# Mutations in a minibinder against a Bifidobacterium HNH endonuclease

The target is an HNH endonuclease from Bifidobacterium, possibly a single domain of it.

Target sequence: MSYREIHELFVVCDECHTSLSVDDATYEDADNEAADHGWQCDELQGRHYCSLHWHVECHDCDITDVGSPDELEAAGWHIDRDYPWDSLCPNHLHLTCRECRKWDVGPRHRLEYEGWQVNSADFEKSLCPECAKTKKDTK

Starting binder: SALSEFYYRLRRDLKDYVEENARSLSNSEKRRISRASSISSKALRRAGSVDEMIETLREFRAEVAQFPEAVEILSAHIAIVRERRAEFEAALQ

A model of the two together, with the target as the first chain:
């Protein structure tokens, strides 16, 4: 009589209990597969959140939020997809000028009102009001 | 403010360490340092005194004790807080 073993591994969302079936032999590989499907995996606390229920924390204050990355960005968050606890809420965006390294922190609308050119792909490559004046005609 | 500049520089130094100088770190180790930084940042902002700030930084340093460059960064920031104690005490009140 021959034997065949069947292994089933699921990653379960700690917010809504949705399950993701994964084809991996270790928990580390399972987390990596879940991350490829847009899940947030918190290995330090052993928690997982599906693509609709990312938990983000502002690095600079106690504000947290839950949602898909797109919903959170629409609400004004700057999401760190590798370190969601190092995200920045709508009131604490960090800009650094790529030309002179001047920095500022605050709500996006104030920073833009003061003349910052915000680089949404990399806030550290933004342009401060003084440098933006000298470069706004380059295009 | 002195506090705003301190919070910004501390976060910046640790992000730079993780992103630029930590090629020998696993993804798990990088996440551990980043998580400790986030927890410590919130505790620092709740601190009511320079002594509480220093104790928070010492706890952060202990959490990352296995990472010599991170320890060095935190020790430098502790030294800054001690050197500028009066300025930080004034900014806290």
């Amino acid at each position: 009589m021959s034997y065949r073993e069947i292994h089933e591994l699921f990653v379960v969302c700690d917010e809504c209990h949705t399950s993701l079936s994964v084809d991996d032999a270790t928990y580390e590989d399972a987390d990596n597969e879940a991350a490829d499907h847009g899940w947030q995996c918190d290995e330090l606390q052993g928690r997982h959140y599906c693509s609709l229920h990312w938990h983000v924390e502002c690095h600079d204050c106690d504000i947290t939020d839950v949602g898909s990355p797109d919903e959170l960005e629409a609400a004004g968050w700057h999401i760190d997809r590798d370190y969601p606890w190092d995200s920045l809420c709508p009131n604490h965006l960090h800009l650094t000028c790529r030309e002179c390294r001047k920095w500022d922190v605050g709500p996006r609308h104030r920073l833009e009102y003061e003349g910052w050119q915000v680089n949404s792909a990399d806030f550290e490559k933004s342009l401060c009001p003084e440098c933006a004046k000298t470069k706004k005609d380059t295009k | 403010s002195a506090l705003s500049e301190f919070y910004y520089r501390l976060r910046r130094d640790l992000k730079d360490y993780v992103e630029e100088n930590a090629r020998s770190l696993s993804n798990s180790e990088k996440r551990r340092i980043s998580r400790a930084s986030s927890i410590s940042s919130k505790a620092l902002r709740r601190a009511g005194s320079v002594d509480e700030m220093i104790e928070t930084l010492r706890e952060f340093r202990a959490e990352v004790a296995q990472f010599p460059e991170a320890v060095e960064i935190l020790s430098a920031h502790i030294a800054i807080v001690r050197e500028r104690r009066a300025e930080f005490e004034a900014a806290l009140q």

All structures and binding outcomes here are a model's in silico predictions, not measurements.

## The face around target Y83, W85 and H59

The mutation K30M, in helix 2 of the binder, is predicted to be harmful. Binder K30 only grazes target Y83, whereas methionine lies against the ring. The added nonpolar contact may not make up for losing a positive charge near an acidic target surface. The starting design remains the parent, the best design so far, from which each variant is made and against which it is judged.

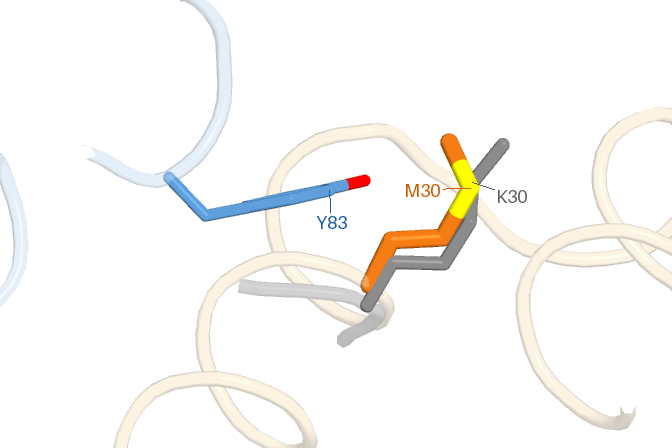
K30M beside target Y83, with the old side chain in gray, the new one in orange and the target in blue. Throughout, dashed lines are the polar contacts of just the one model drawn; the text counts only contacts that most of the models share.

A variant combining R11Q in helix 1 with R35F and S41N in helix 2 is expected to be a weaker binder. Binder R11 forms a salt bridge with target D86, hydrogen-bonds to the D86 backbone and to H94, and rests against H59, L88 and H94. Glutamine keeps only the H59 contact. Binder F35 gives up a salt bridge with target E57 and gains packing with L44, while binder N41 still touches target H59 but lacks the serine's hydrogen bonds to it.

Nearby contacts also change: binder S34 gains a hydrogen bond to target D86, and binder K15 loses its salt bridge to that residue. The net loss of polar pairing is a plausible cause, though the three mutations cannot be separated here.

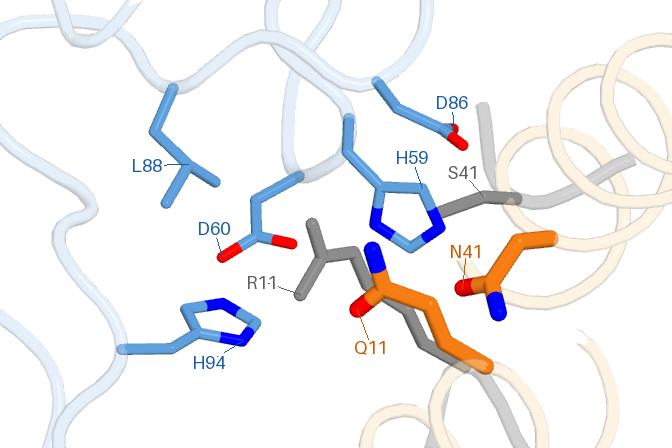
R11Q and S41N with target H59, D60, D86, L88 and H94.

For S34N, in helix 2, the predicted effect is negative. Both side chains sit against target Y83, but only serine hydrogen-bonds to target W85. Binder R11 also loses contact with target L88. The longer amide probably cannot reproduce the geometry of a small hydroxyl beside these aromatic rings.

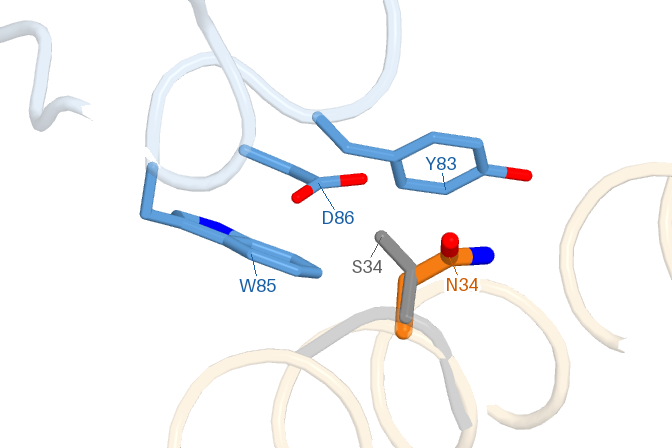
S34N with target Y83, W85 and D86.

Together, E5V and K15H in helix 1 and R35V in helix 2 are predicted to destabilize the complex severely. The variant cannot be placed reliably on the target, so its contacts are unknown. In the parent, binder E5 touches target W103, binder K15 pairs with target D80 and D86, and binder R35 pairs with target E57. Neither valine nor a mostly neutral histidine is likely to replace those salt bridges.

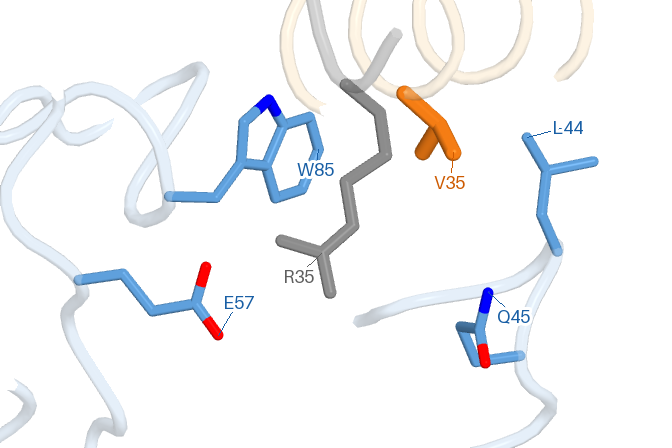
R35V with target L44, Q45, E57 and W85.

K30F, in helix 2, gives a much poorer predicted binder, with no dependable binding orientation. A phenyl ring could in principle stack with target Y83, which the lysine scarcely reaches. As with methionine, the lost charge may matter, and a rigid ring may be harder to accommodate. The parent's faint contact does not explain the size of the drop.

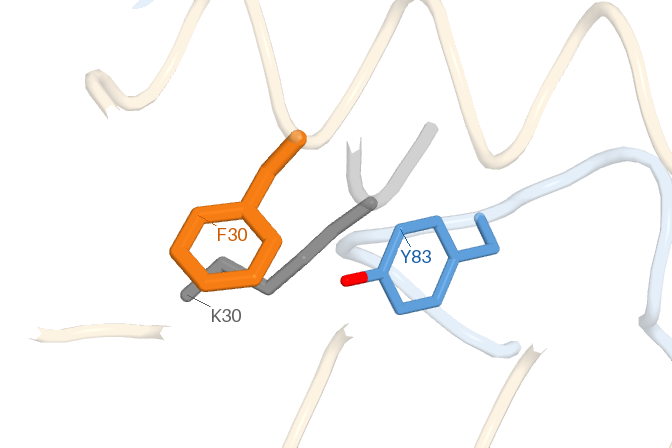
K30F next to target Y83.

## Around target W103 and W85

E5P, near the start of helix 1, is predicted to be harmless but brings no clear gain, so it is not kept. Proline lies against target W103 as glutamate does, and binder S34 picks up packing with target W85. The contact apparently needs no carboxylate, and proline is generally easier to accommodate near the start of a helix than in its middle.

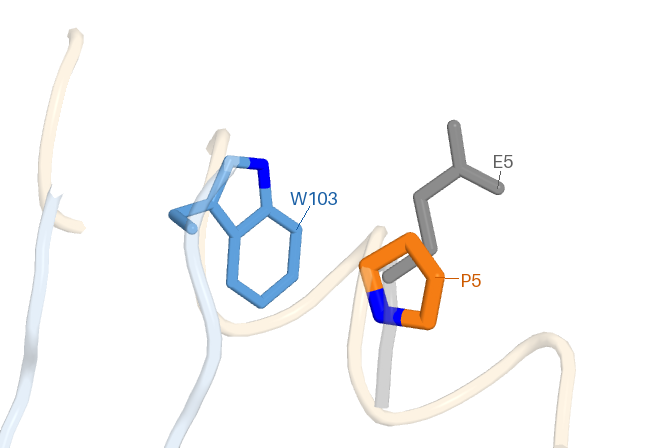
E5P next to target W103.

The combination of Y8E in helix 1 with R31I and S38G in helix 2 has a strongly negative predicted effect, and its placement is uncertain. In the parent, binder Y8 hydrogen-bonds to target T96 and leans on W103. Binder R31 lies along target Y83 and W85 and bonds to the D82 backbone, while binder S38 bonds to the backbone of target W85. The mutations remove all of these side-chain donors, and glycine may also loosen the helix. Any of them could contribute.

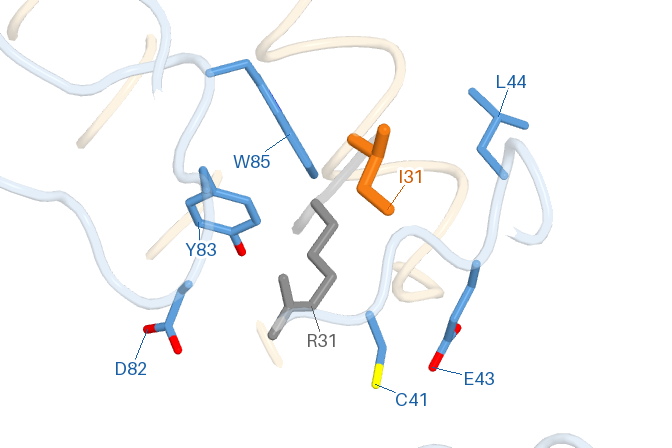
R31I with target C41, E43, L44, D82, Y83 and W85.

With R35M alone, in helix 2, the design is expected to be a weaker binder. Methionine preserves the packing against target W85 and adds contact with L44, but cannot form arginine's salt bridge with E57. The charge pair seems to be worth more here than the extra nonpolar contact.

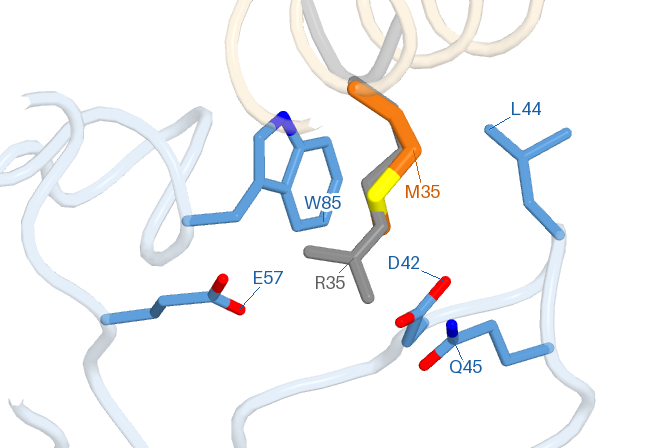
R35M with target D42, L44, Q45, E57 and W85.

Y8W and R9E in helix 1, joined by R35F in helix 2, are predicted to be very harmful, leaving no trustworthy model of the complex. Tryptophan is bulkier than binder Y8 and may not maintain its hydrogen bond to target T96. Binder R9 only brushes target W103, but reversing its charge could weaken attraction to the acidic target, and R35F removes the partner of target E57. The share of each mutation is unresolved.

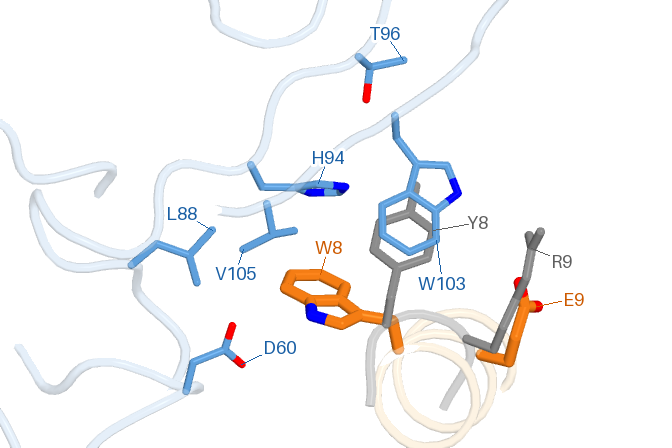
Y8W and R9E with target D60, L88, H94, T96, W103 and V105.

The predicted effect of S38N, in helix 2, is neutral, and the parent is retained. Like serine, asparagine touches target W85 and hydrogen-bonds to its backbone, and binder S34 gains packing with the same tryptophan. The contrast with S34N suggests that this substitution is tolerated where the hydrogen bond survives.

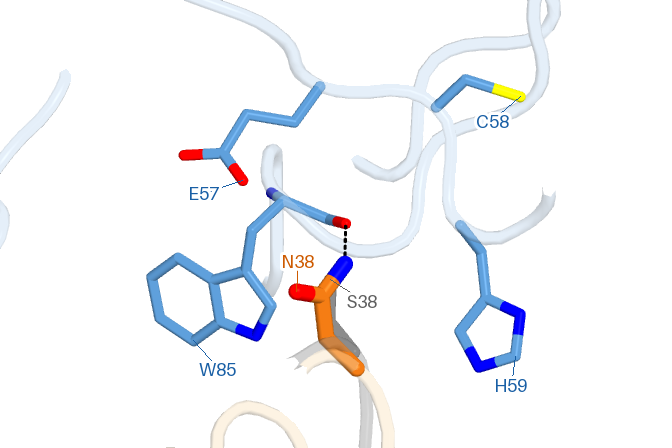
S38N with target E57, C58, H59 and W85.

## Helix 2 opposite target E57

On its own, R35V is predicted to destabilize the complex, and the bound arrangement becomes uncertain. Valine cannot pair with target E57 and has less reach toward W85 than arginine. Its branched side chain also suits a helix less well. The penalty is smaller than with E5V and K15H included, suggesting that one or both of those mutations add to the loss.

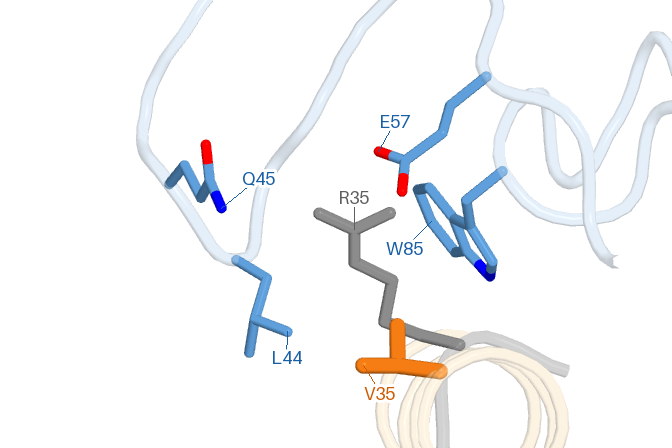
R35V with target L44, Q45, E57 and W85.

The K42H variant, two turns along helix 2, is expected to be a much weaker binder and has no well-defined position on the target. Binder K42 forms a salt bridge with target E57 and a hydrogen bond to the C58 backbone. Histidine is shorter and usually uncharged, so it probably sustains neither.

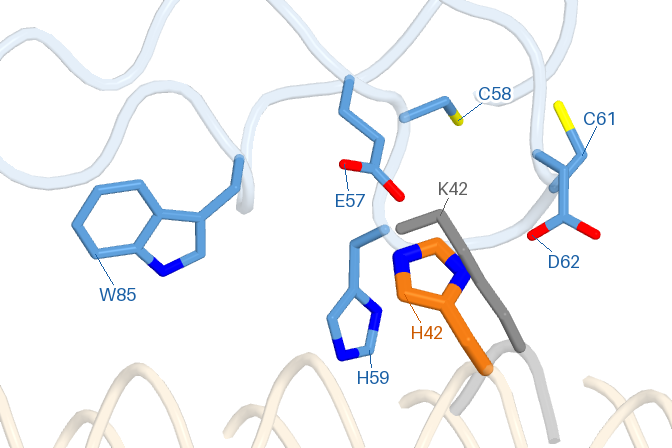
K42H with target E57, C58, H59, C61, D62 and W85.

R35S is predicted to be highly harmful, and no reliable contacts can be assigned. Serine lacks both the charge that pairs with target E57 and the long aliphatic stretch that covers W85. Methionine and valine cost less, which suggests that nonpolar bulk preserves part of the arginine's contribution. The starting design is still the parent.

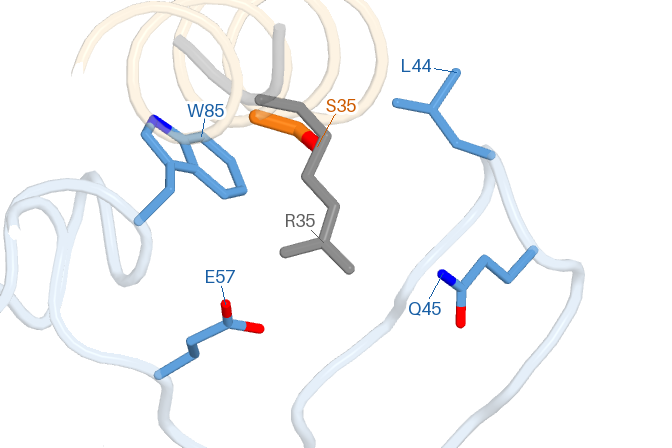
R35S with target L44, Q45, E57 and W85.

## Helix 4 and the start of helix 2

V81L, in helix 4, is predicted to stabilize the complex greatly and is carried forward as the new parent. Neither valine nor leucine makes steady contact with the target, yet the binder shifts position. Binder S26 gains a hydrogen bond to target E28, binder S28 settles against that same glutamate, and binder R31 gains a hydrogen bond to target N32. Meanwhile, binder E5 and Y8 release target W103, and Y8 loses its bond to target T96.

Leucine is larger than valine and favors helices more, so it may alter packing within the binder and change how helix 2 meets the target. This is an inference, since no direct contact accounts for the gain.

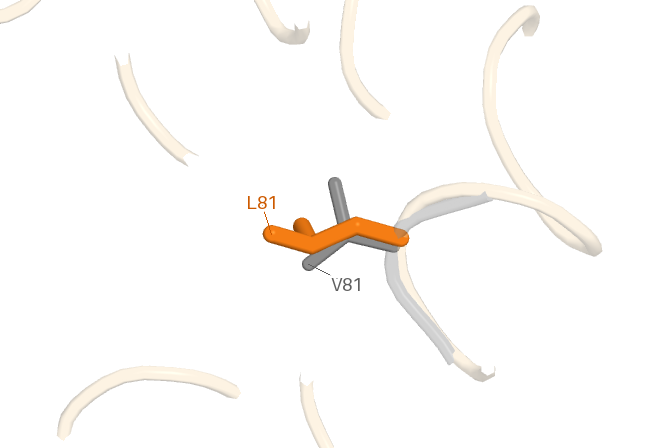
V81L, with the old binder laid onto the new pose and no target residue close enough to be drawn.

Adding S26E in the loop before helix 2, along with N27G and S38R in the helix, gives a far poorer predicted binder than the V81L parent. No credible docking emerges, and the mutations are dropped. S26E puts a negative charge where serine hydrogen-bonds to target E28, inviting repulsion. Binder N27 hardly contacts target N32, but glycine could fray the helix, while arginine at binder position 38 may crowd target W85. The variant does not distinguish among these explanations.

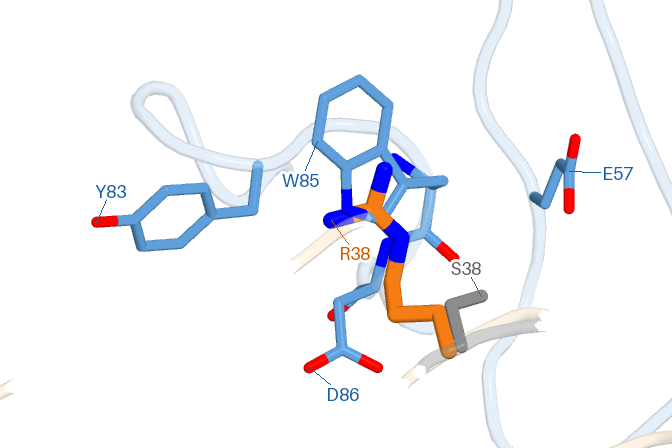
S38R, with the variant laid onto the parent's pose, beside target E57, Y83, W85 and D86.

For S28K, K30T and R31K, all early in helix 2, the joint predicted effect is negative, and the parent stands. Binder S28 fits against target E28 and E43 and hydrogen-bonds to E43 and N32, the latter through a backbone contact. Lysine there merely skims target L44. Binder K31 keeps the salt bridge with target E43 and the packing with Y83 and W85, but loses arginine's bond to N32. Binder T30 adds a hydrogen bond to target Y83.

The binder shifts again, recovering its helix 1 contacts with target T96 and W103, while binder S26 separates from target E28 and binder R35 from target D42. This partly reverses the exchange seen with V81L, suggesting that the network around helix 2 is the more valuable one.

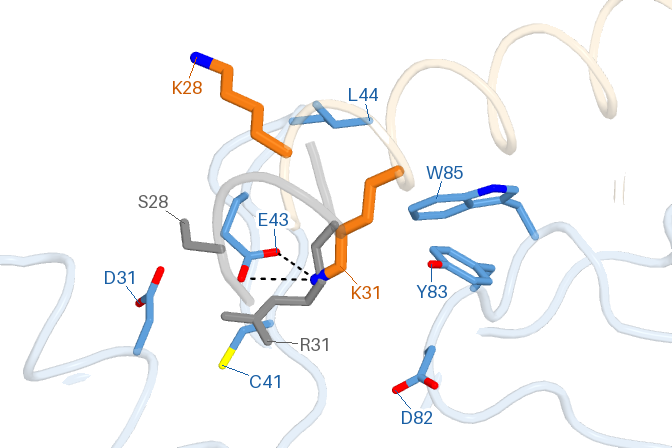
R31K and S28K with target D31, C41, E43, L44, D82, Y83 and W85.

The combination of L14V in helix 1, R32Y in helix 2 and E63L in helix 3 is predicted to be helpful, and all three are kept. Binder R32 touches target L44, whereas tyrosine spreads across both E43 and L44. Binder L63 retains the glutamate's contact with target L44 and offers it a nonpolar partner. Binder position 14 has no steady target contact before or after.

Elsewhere, binder I39 gains packing with target Q45, and binder R46 loses its salt bridge with target D62. Better hydrophobic coverage of target L44 is a reasonable explanation, but no single mutation can be credited.

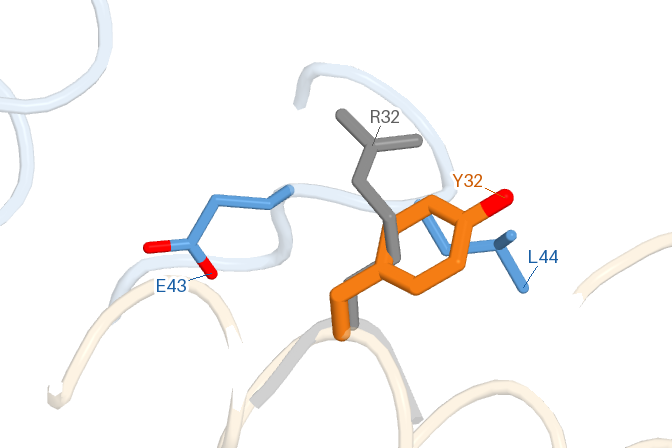
R32Y with target E43 and L44.

## The whole interface

The best design carries L14V, R32Y, E63L and V81L. It is expected to be a much stronger binder than the starting design, and its interface is modelled with confidence.

Final binder: SALSEFYYRLRRDVKDYVEENARSLSNSEKRYISRASSISSKALRRAGSVDEMIETLREFRALVAQFPEAVEILSAHIAILRERRAEFEAALQ

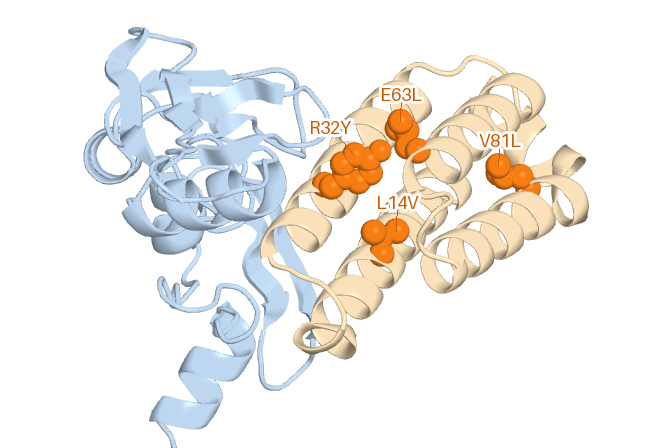
The final complex, with the target in pale blue, the binder in pale orange and the side chains that differ from the start as orange spheres.

The predictions favor long, positively charged side chains opposite the target's acidic residues. Binder R11 and K15 pair with target D86, binder R12 with target E124, binder R31 with target E43, binder R35 with target D42 and E57, and binder K42 with target E57. Single mutations support R35 and K42 most directly. Arginine appears well suited to binder positions 31 and 35 because it also packs against target W85.

Between these charges, the predictions favor compact polar residues: serine at binder position 34, serine or asparagine at 38 and, on less direct evidence, serines at 26 and 28 facing target E28. Target L44 appears to welcome aromatic or aliphatic partners at binder positions 32 and 63, although these changes come as a group with L14V. Leucine at binder position 81 gives the largest predicted gain from outside the interface, even as the contacts with target T96 and W103 are lost.

The predictions disfavor trading the salt bridges at binder positions 35 and 42 for uncharged side chains, replacing binder K30 with a large hydrophobic residue, and giving up the hydrogen bond between binder S34 and target W85.